Researcher: The target is the ATP-dependent Clp protease adapter protein ClpS from Roseibium.

Target sequence: MSDTNLKPRTKPRIKAERPKLYRVVLLNDDFTPREFVVMVLKGEFRLDSSQAEIVMLTAHQKGACVVSVYPKDVAETKADRAVAAAQKHGYPLQFTVEPEE

Starting nanobody, numbered sequentially: QVQLQESGGGLVQAGGSLRLSCAVSGSTLSYHNMGWYRQAPGKQREFVASITRSGKTNYRDSVKGRFTISRDNAKNTVYLQMNSLKPEDTAVYYCNAKYLDRSDGLSAKKYWGQGTQVTVSS

A model of the two together, with the target as the first chain:
Amino acid sequence: MSDTNLKPRTKPRIKAERPKLYRVVLLNDDFTPREFVVMVLKGEFRLDSSQAEIVMLTAHQKGACVVSVYPKDVAETKADRAVAAAQKHGYPLQFTVEPEE
Amino acid sequence: QVQLQESGGGLVQAGGSLRLSCAVSGSTLSYHNMGWYRQAPGKQREFVASITRSGKTNYRDSVKGRFTISRDNAKNTVYLQMNSLKPEDTAVYYCNAKYLDRSDGLSAKKYWGQGTQVTVSS
């Protein structure tokens, strides 16, 4: 058996990075009409009617509910657009964006 | 226990200015989304302005450009600077705080202050 001092020619391991995901959380405010909340959830976050109603009712009952999960820039853009739509009607609708983990 | 105390209300002539303060005790302001609401006699409480933990602001259209919400986390206080006041701004102004609670699933806690009267005379 040959006794060689083989130098590894390896570069540092490169692991595929998974994109860090962020969840968008709807906050209940008691002032934004339920129909408007559902409309925003469907329009900005592409929830179907059933999903949007569950999210709206959960937020009403618990004060908050996760809407959906995206890469950070997408989550922030969608949350900002949803808030801007509410601002146009004078509603205080809010979302927060936080890391999923 | 979280408590909110508003101050800075009073009587002011139309076109004047007031600065409202909301002091937070029993918790750290940086954990909260904060807002100001108002209620005129015979009317429902309505949104005025909000500021998130990250500093993003939102305003009712009728006050945009005249009112400014801000937060000073070091003083645990939120402010509402009210300029160019109009008689229709007369109301009791309430501070509101919300934060996420994850101790038993996801929920949000919310707190209200007792309010401070703002009266704008013609």
């Amino acid at each position: 058996m040959s006794d060689t001092n083989l130098k590894p020619r390896t570069k540092p391991r490169i692991k595929a990075e998974r994109p860090k995901l962020y969840r968008v959380v709807l906050l209940n405010d008691d002032f934004t009409p339920r129909e408007f909340v559902v409309m925003v959830l469907k329009g900005e976050f592409r929830l179907d009617s059933s999903q949007a109603e569950i999210v709206m009712l959960t937020a009403h009952q618990k004060g908050a509910c996760v809407v959906s999960v995206y890469p950070k820039d997408v989550a922030e853009t969608k949350a900002d657009r949803a808030v801007a739509a509410a601002q146009k009607h004078g509603y205080p609708l809010q979302f927060t964006v936080e890391p999923e983990e | 226990q979280v408590q909110l105390q508003e101050s800075g209300g009073g009587l002011v002539q139309a076109g004047g200015s007031l600065r409202l303060s909301c002091a937070v005790s029993g918790s750290t302001l940086s954990y909260h989304n904060m807002g100001w609401y108002r209620q005129a006699p015979g009317k429902q409480r309505e949104f005025v302005a909000s500021i998130t933990r990250s500093g993003k602001t939102n305003y009712r259209d009728s006050v945009k450009g005249r009112f400014t919400i801000s937060r000073d986390n070091a003083k645990n206080t939120v402010y509402l600077q009210m300029n160019s006041l109009k008689p229709e701004d007369t109301a009791v102004y309430y501070c509101n705080a919300k934060y996420l609670d994850r101790s038993d699933g996801l929920s949000a806690k919310k707190y209200w202050g007792q309010g401070t009267q703002v009266t704008v005379s013609s």

Modeller: All structures and binding effects here are computed, and none has been measured.

Researcher: The first round is L106A. Leu106, in the nanobody's CDR3, rests against target Val25, Ala64 and Cys65.

Modeller: It comes out far behind in the prediction, with no reliable pose. Alanine is probably too short to cover that hydrophobic patch.

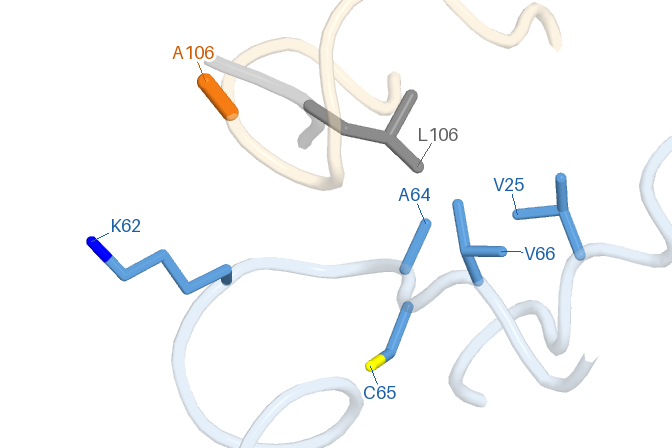
L106A near target Val25, Ala64 and Cys65, with the old side chain gray, the new orange and target residues blue. Each close-up shows one of several predicted models, with close polar atoms joined by dashes; some don't hold up in repeat predictions, and the text doesn't count them.

Researcher: What about A108Y? CDR3's Ala108 touches target Gly63 and makes a backbone-to-backbone hydrogen bond with Lys62.

Modeller: The modelled interaction gets much weaker, and the placement is uncertain. Where backbones meet so closely, a ring may not fit.

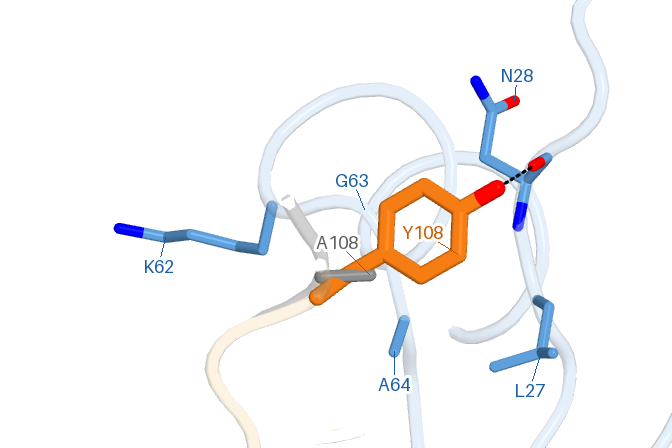
A108Y near target Lys62 and Gly63.

Researcher: Next, N58S with K98F. CDR2's Asn58 touches and hydrogen-bonds to target Gln87, while CDR3's Lys98 bonds to the backbone of target Asn28.

Modeller: The pair is computed to be strongly unfavorable, leaving no dependable pose. Phenylalanine cannot make lysine's hydrogen bond, but this round cannot separate the edits.

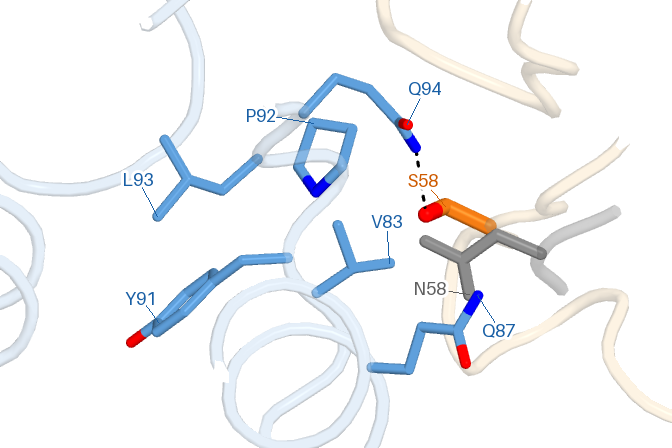
N58S near target Val83 and Gln87.

Researcher: And K98G alone, at that same link to target Asn28?

Modeller: That is predicted to diminish binding sharply. No convincing pose emerges, perhaps because the hydrogen bond is gone and glycine loosens the loop.

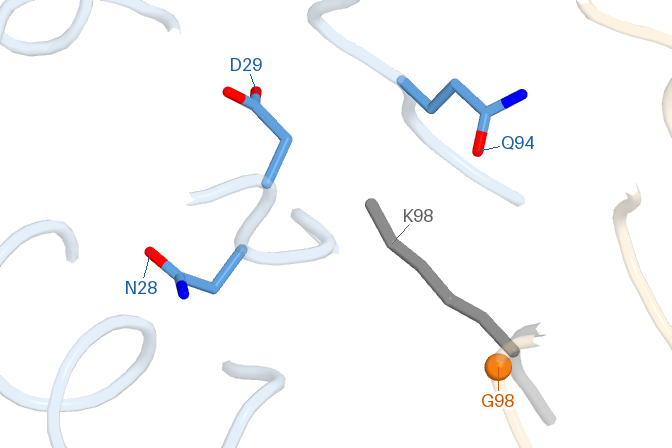
K98G, laid onto the earlier pose, near target Asn28.

Researcher: Now K56L with R102K. CDR2's Lys56 forms a salt bridge with target Asp80. CDR3's Arg102 forms one with Glu98, close to the target's positive Arg23.

Modeller: They fall behind the starting design, still the incumbent, in the prediction. Leu56 lies against target Asp80 and Val83 without a salt bridge, and Lys102 keeps both the attraction and the repulsion. The nanobody's Asn58 also loses its bond to Gln87. The missing charge pair may matter, but neither edit is isolated.

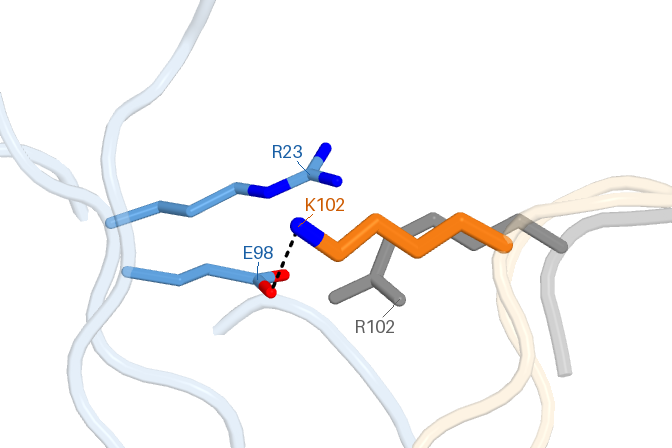
R102K near target Arg23 and Glu98.

Researcher: How does R102Y fare at that spot between target Arg23 and Glu98?

Modeller: The modelled interaction gets stronger, making this the incumbent. Tyr102 lies against Arg23 and hydrogen-bonds to it, probably relieving the repulsion. The nanobody's Arg53 takes over the salt bridge to Glu98, and its Leu100 gains contact with target Val25 and Glu98.

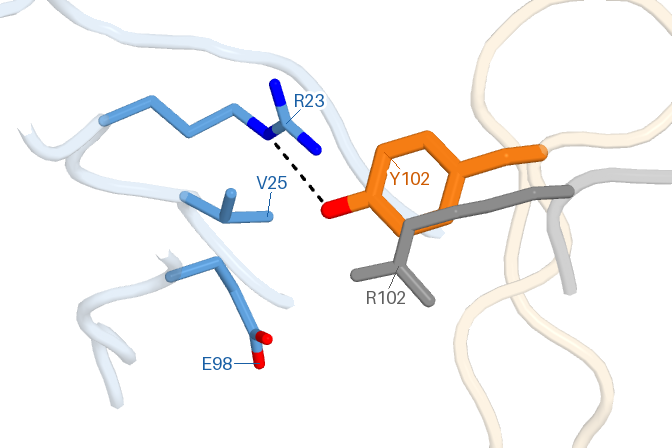
R102Y near target Arg23, Val25 and Glu98.

Researcher: Then R53Y, at the CDR2 arginine now paired with target Glu98?

Modeller: It is computed to be unfavorable. Tyr53 rests on target Thr96, and the nanobody's Tyr102 gains a bond to Glu98, but these apparently do not replace the salt bridge.

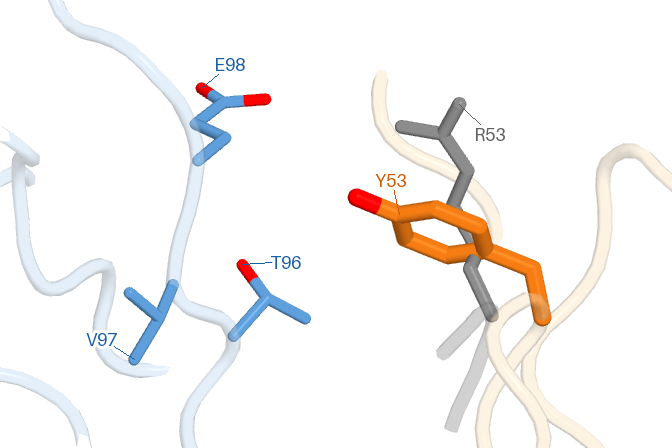
R53Y near target Thr96 and Glu98.

Researcher: What of N58S by itself? Asn58 currently touches target Val83 and Gln87, hydrogen-bonding to the latter.

Modeller: The prediction is about level, so the incumbent stays. Ser58 only grazes both residues, suggesting that asparagine's contacts are dispensable. That points to K98F in the earlier pair, although the background differs.

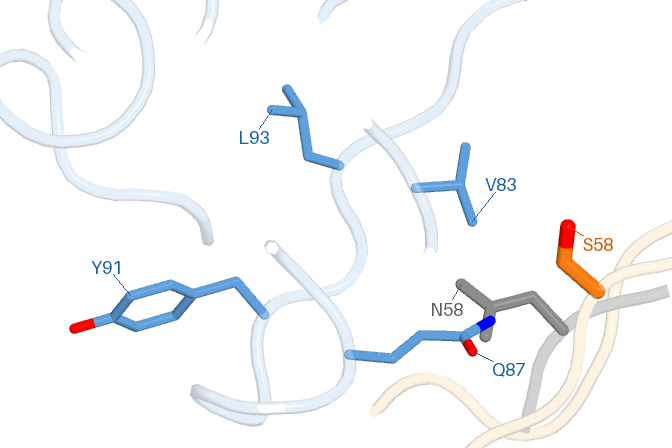
N58S near target Val83 and Gln87.

Researcher: And K56R, at the salt bridge to target Asp80?

Modeller: Predicted binding is essentially unchanged, and Lys56 stays. Arginine keeps the bridge and also touches target Glu76, so either positive residue seems to serve.

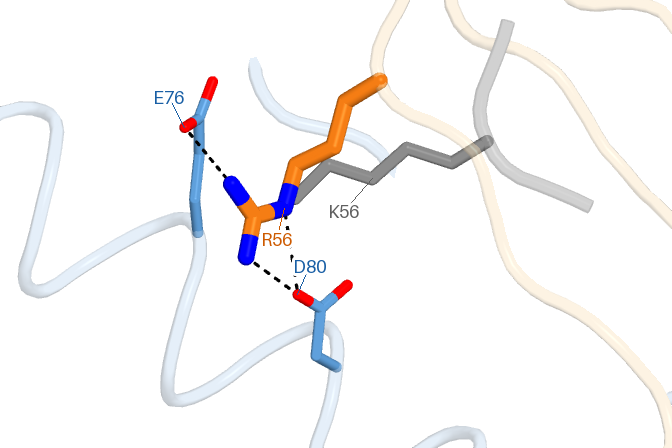
K56R near target Glu76 and Asp80.

Researcher: Next is L100G. CDR3's Leu100 sits against target Val25, Leu27 and Glu98.

Modeller: This comes out far behind in the prediction, without a settled pose. Glycine likely leaves the hydrophobic strand surface uncovered.

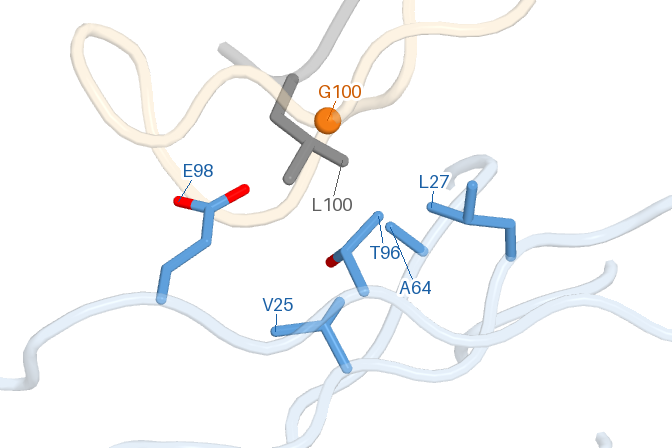
L100G near target Val25, Leu27 and Glu98.

Researcher: What about L106W with A108E? Leu106 covers target Val25, Ala64 and Cys65, and Ala108 meets Lys62 and Gly63.

Modeller: Together they are predicted to diminish binding greatly, and no trustworthy pose remains. Either larger side chain could crowd this close-fitting stretch.

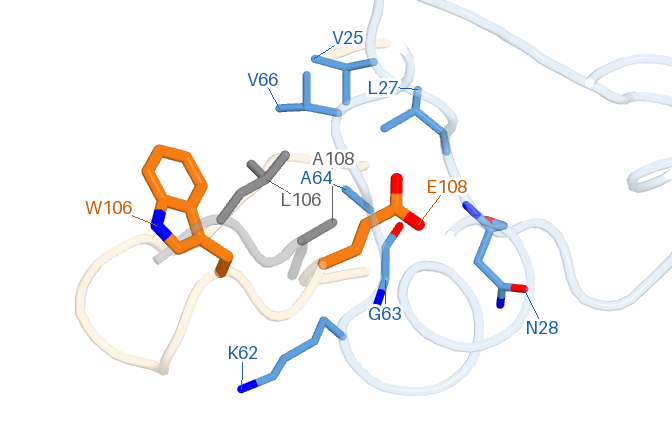
L106W and A108E, laid onto the earlier pose, near target Val25, Lys62, Gly63 and Ala64.

Researcher: And L100R, replacing the leucine beside target Val25, Leu27 and Glu98?

Modeller: The modelled interaction becomes far weaker, with no clear placement. Despite the nearby glutamate, a charge probably sits poorly against valine and leucine.

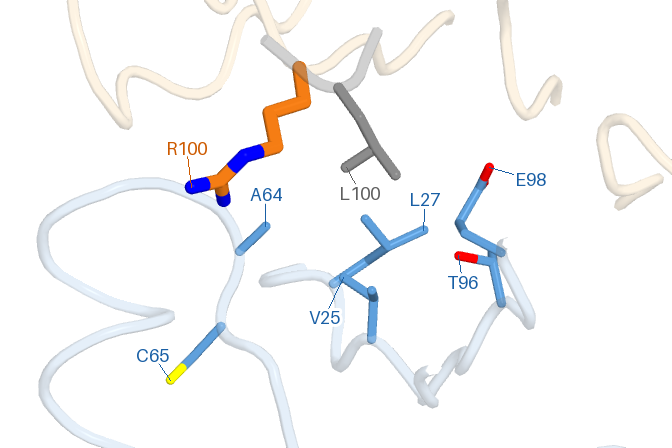
L100R, laid onto the earlier pose, near target Val25, Leu27 and Glu98.

Researcher: Now S50W with N58S, both in CDR2. Ser50 only brushes target Gln94, while Asn58 contacts Val83 and bonds to Gln87.

Modeller: The pair is predicted to boost binding greatly, and both edits join the incumbent. Trp50 spreads across target Val83, Pro92 and Gln94 and hydrogen-bonds to Pro92's backbone. Ser58 bonds to Gln87. Since N58S alone changes little, tryptophan filling unused space is the likely cause, though serine may give it room.

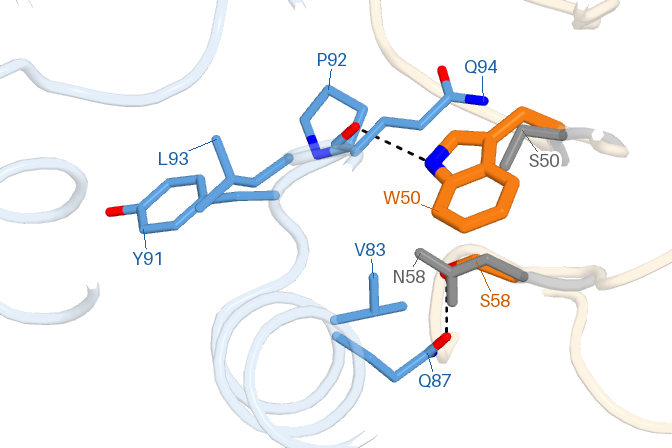
S50W and N58S near target Val83, Gln87, Pro92 and Gln94.

Researcher: How about A108P, where alanine touches target Gly63 and pairs with the Lys62 backbone?

Modeller: It is computed to be highly unfavorable, with no credible pose. Proline lacks a backbone NH and restricts the loop, so, like tyrosine, it may disrupt the close backbone pairing.

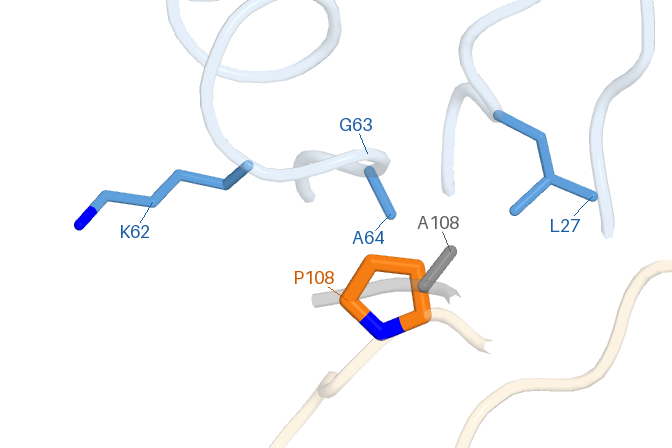
A108P near target Lys62 and Gly63.

Researcher: And L100P, again at the contact with target Val25, Leu27 and Glu98?

Modeller: It comes out behind in the prediction. Pro100 makes only glancing contact with Leu27 and Glu98. Taken with glycine and arginine, this suggests the site favors a nonpolar side chain with leucine's reach.

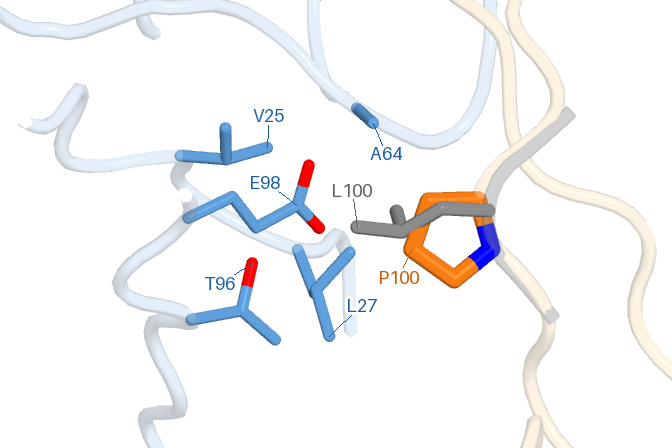
L100P near target Val25, Leu27 and Glu98.

Researcher: What does N33F do? Asn33, in CDR1, touches target Leu27.

Modeller: It comes out ahead in the prediction and is kept. Phe33 contacts both Leu27 and Thr96, and its ring probably suits that largely nonpolar surface better than an amide. The nanobody's Arg53 gains a hydrogen bond to target Thr96 and its Tyr102 one to Glu98, while its Leu100 loses contact with Val25.

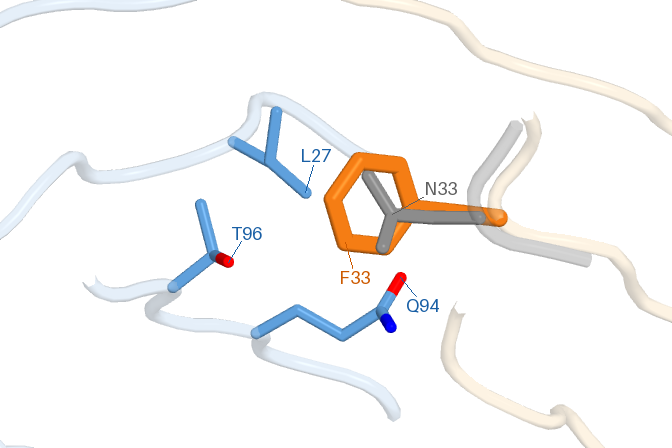
N33F near target Leu27 and Thr96.

Researcher: Which design is best overall?

Modeller: The one carrying N33F, S50W, N58S and R102Y. It has a confidently modelled interface and comes out far ahead of the start in the prediction.

Final sequence: QVQLQESGGGLVQAGGSLRLSCAVSGSTLSYHFMGWYRQAPGKQREFVAWITRSGKTSYRDSVKGRFTISRDNAKNTVYLQMNSLKPEDTAVYYCNAKYLDYSDGLSAKKYWGQGTQVTVSS

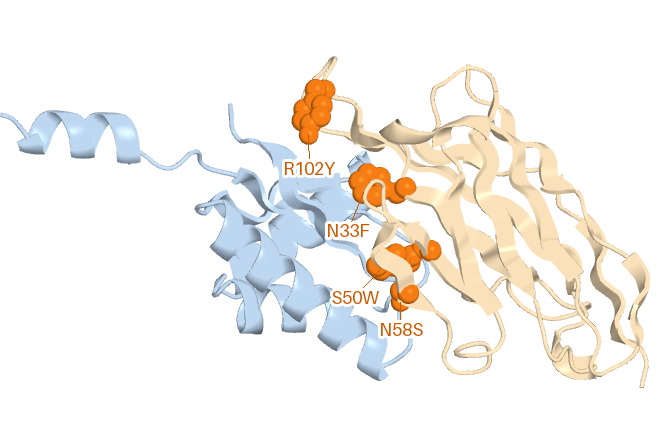
The final complex, with the target pale blue, the nanobody pale orange and the changed side chains as orange spheres.

Researcher: What does this target want from a binder?

Modeller: The predictions favor nonpolar cover for its strands: nanobody Phe33 over target Leu27 and Thr96, Leu106 over Val25, Ala64 and Cys65, and leucine at 100. Beside them, Trp50 covers target Val83, Pro92 and Gln94. The framework's Tyr37, Arg45 and Trp112 surround target Phe31, and its Phe47 meets Pro92, though no round tests these.

Among polar contacts, they favor nanobody Lys98 bonded to the target's Asn28 backbone, Arg53 paired with Glu98, a positive residue at 56 facing Asp80, and neutral tyrosine at 102 near Arg23 and Glu98. They disfavor shrinking the nanobody's Leu100 or Leu106, putting arginine at 100, removing Lys98 or Arg53, and placing bulk or proline at 108, where small alanine lets the two backbones meet.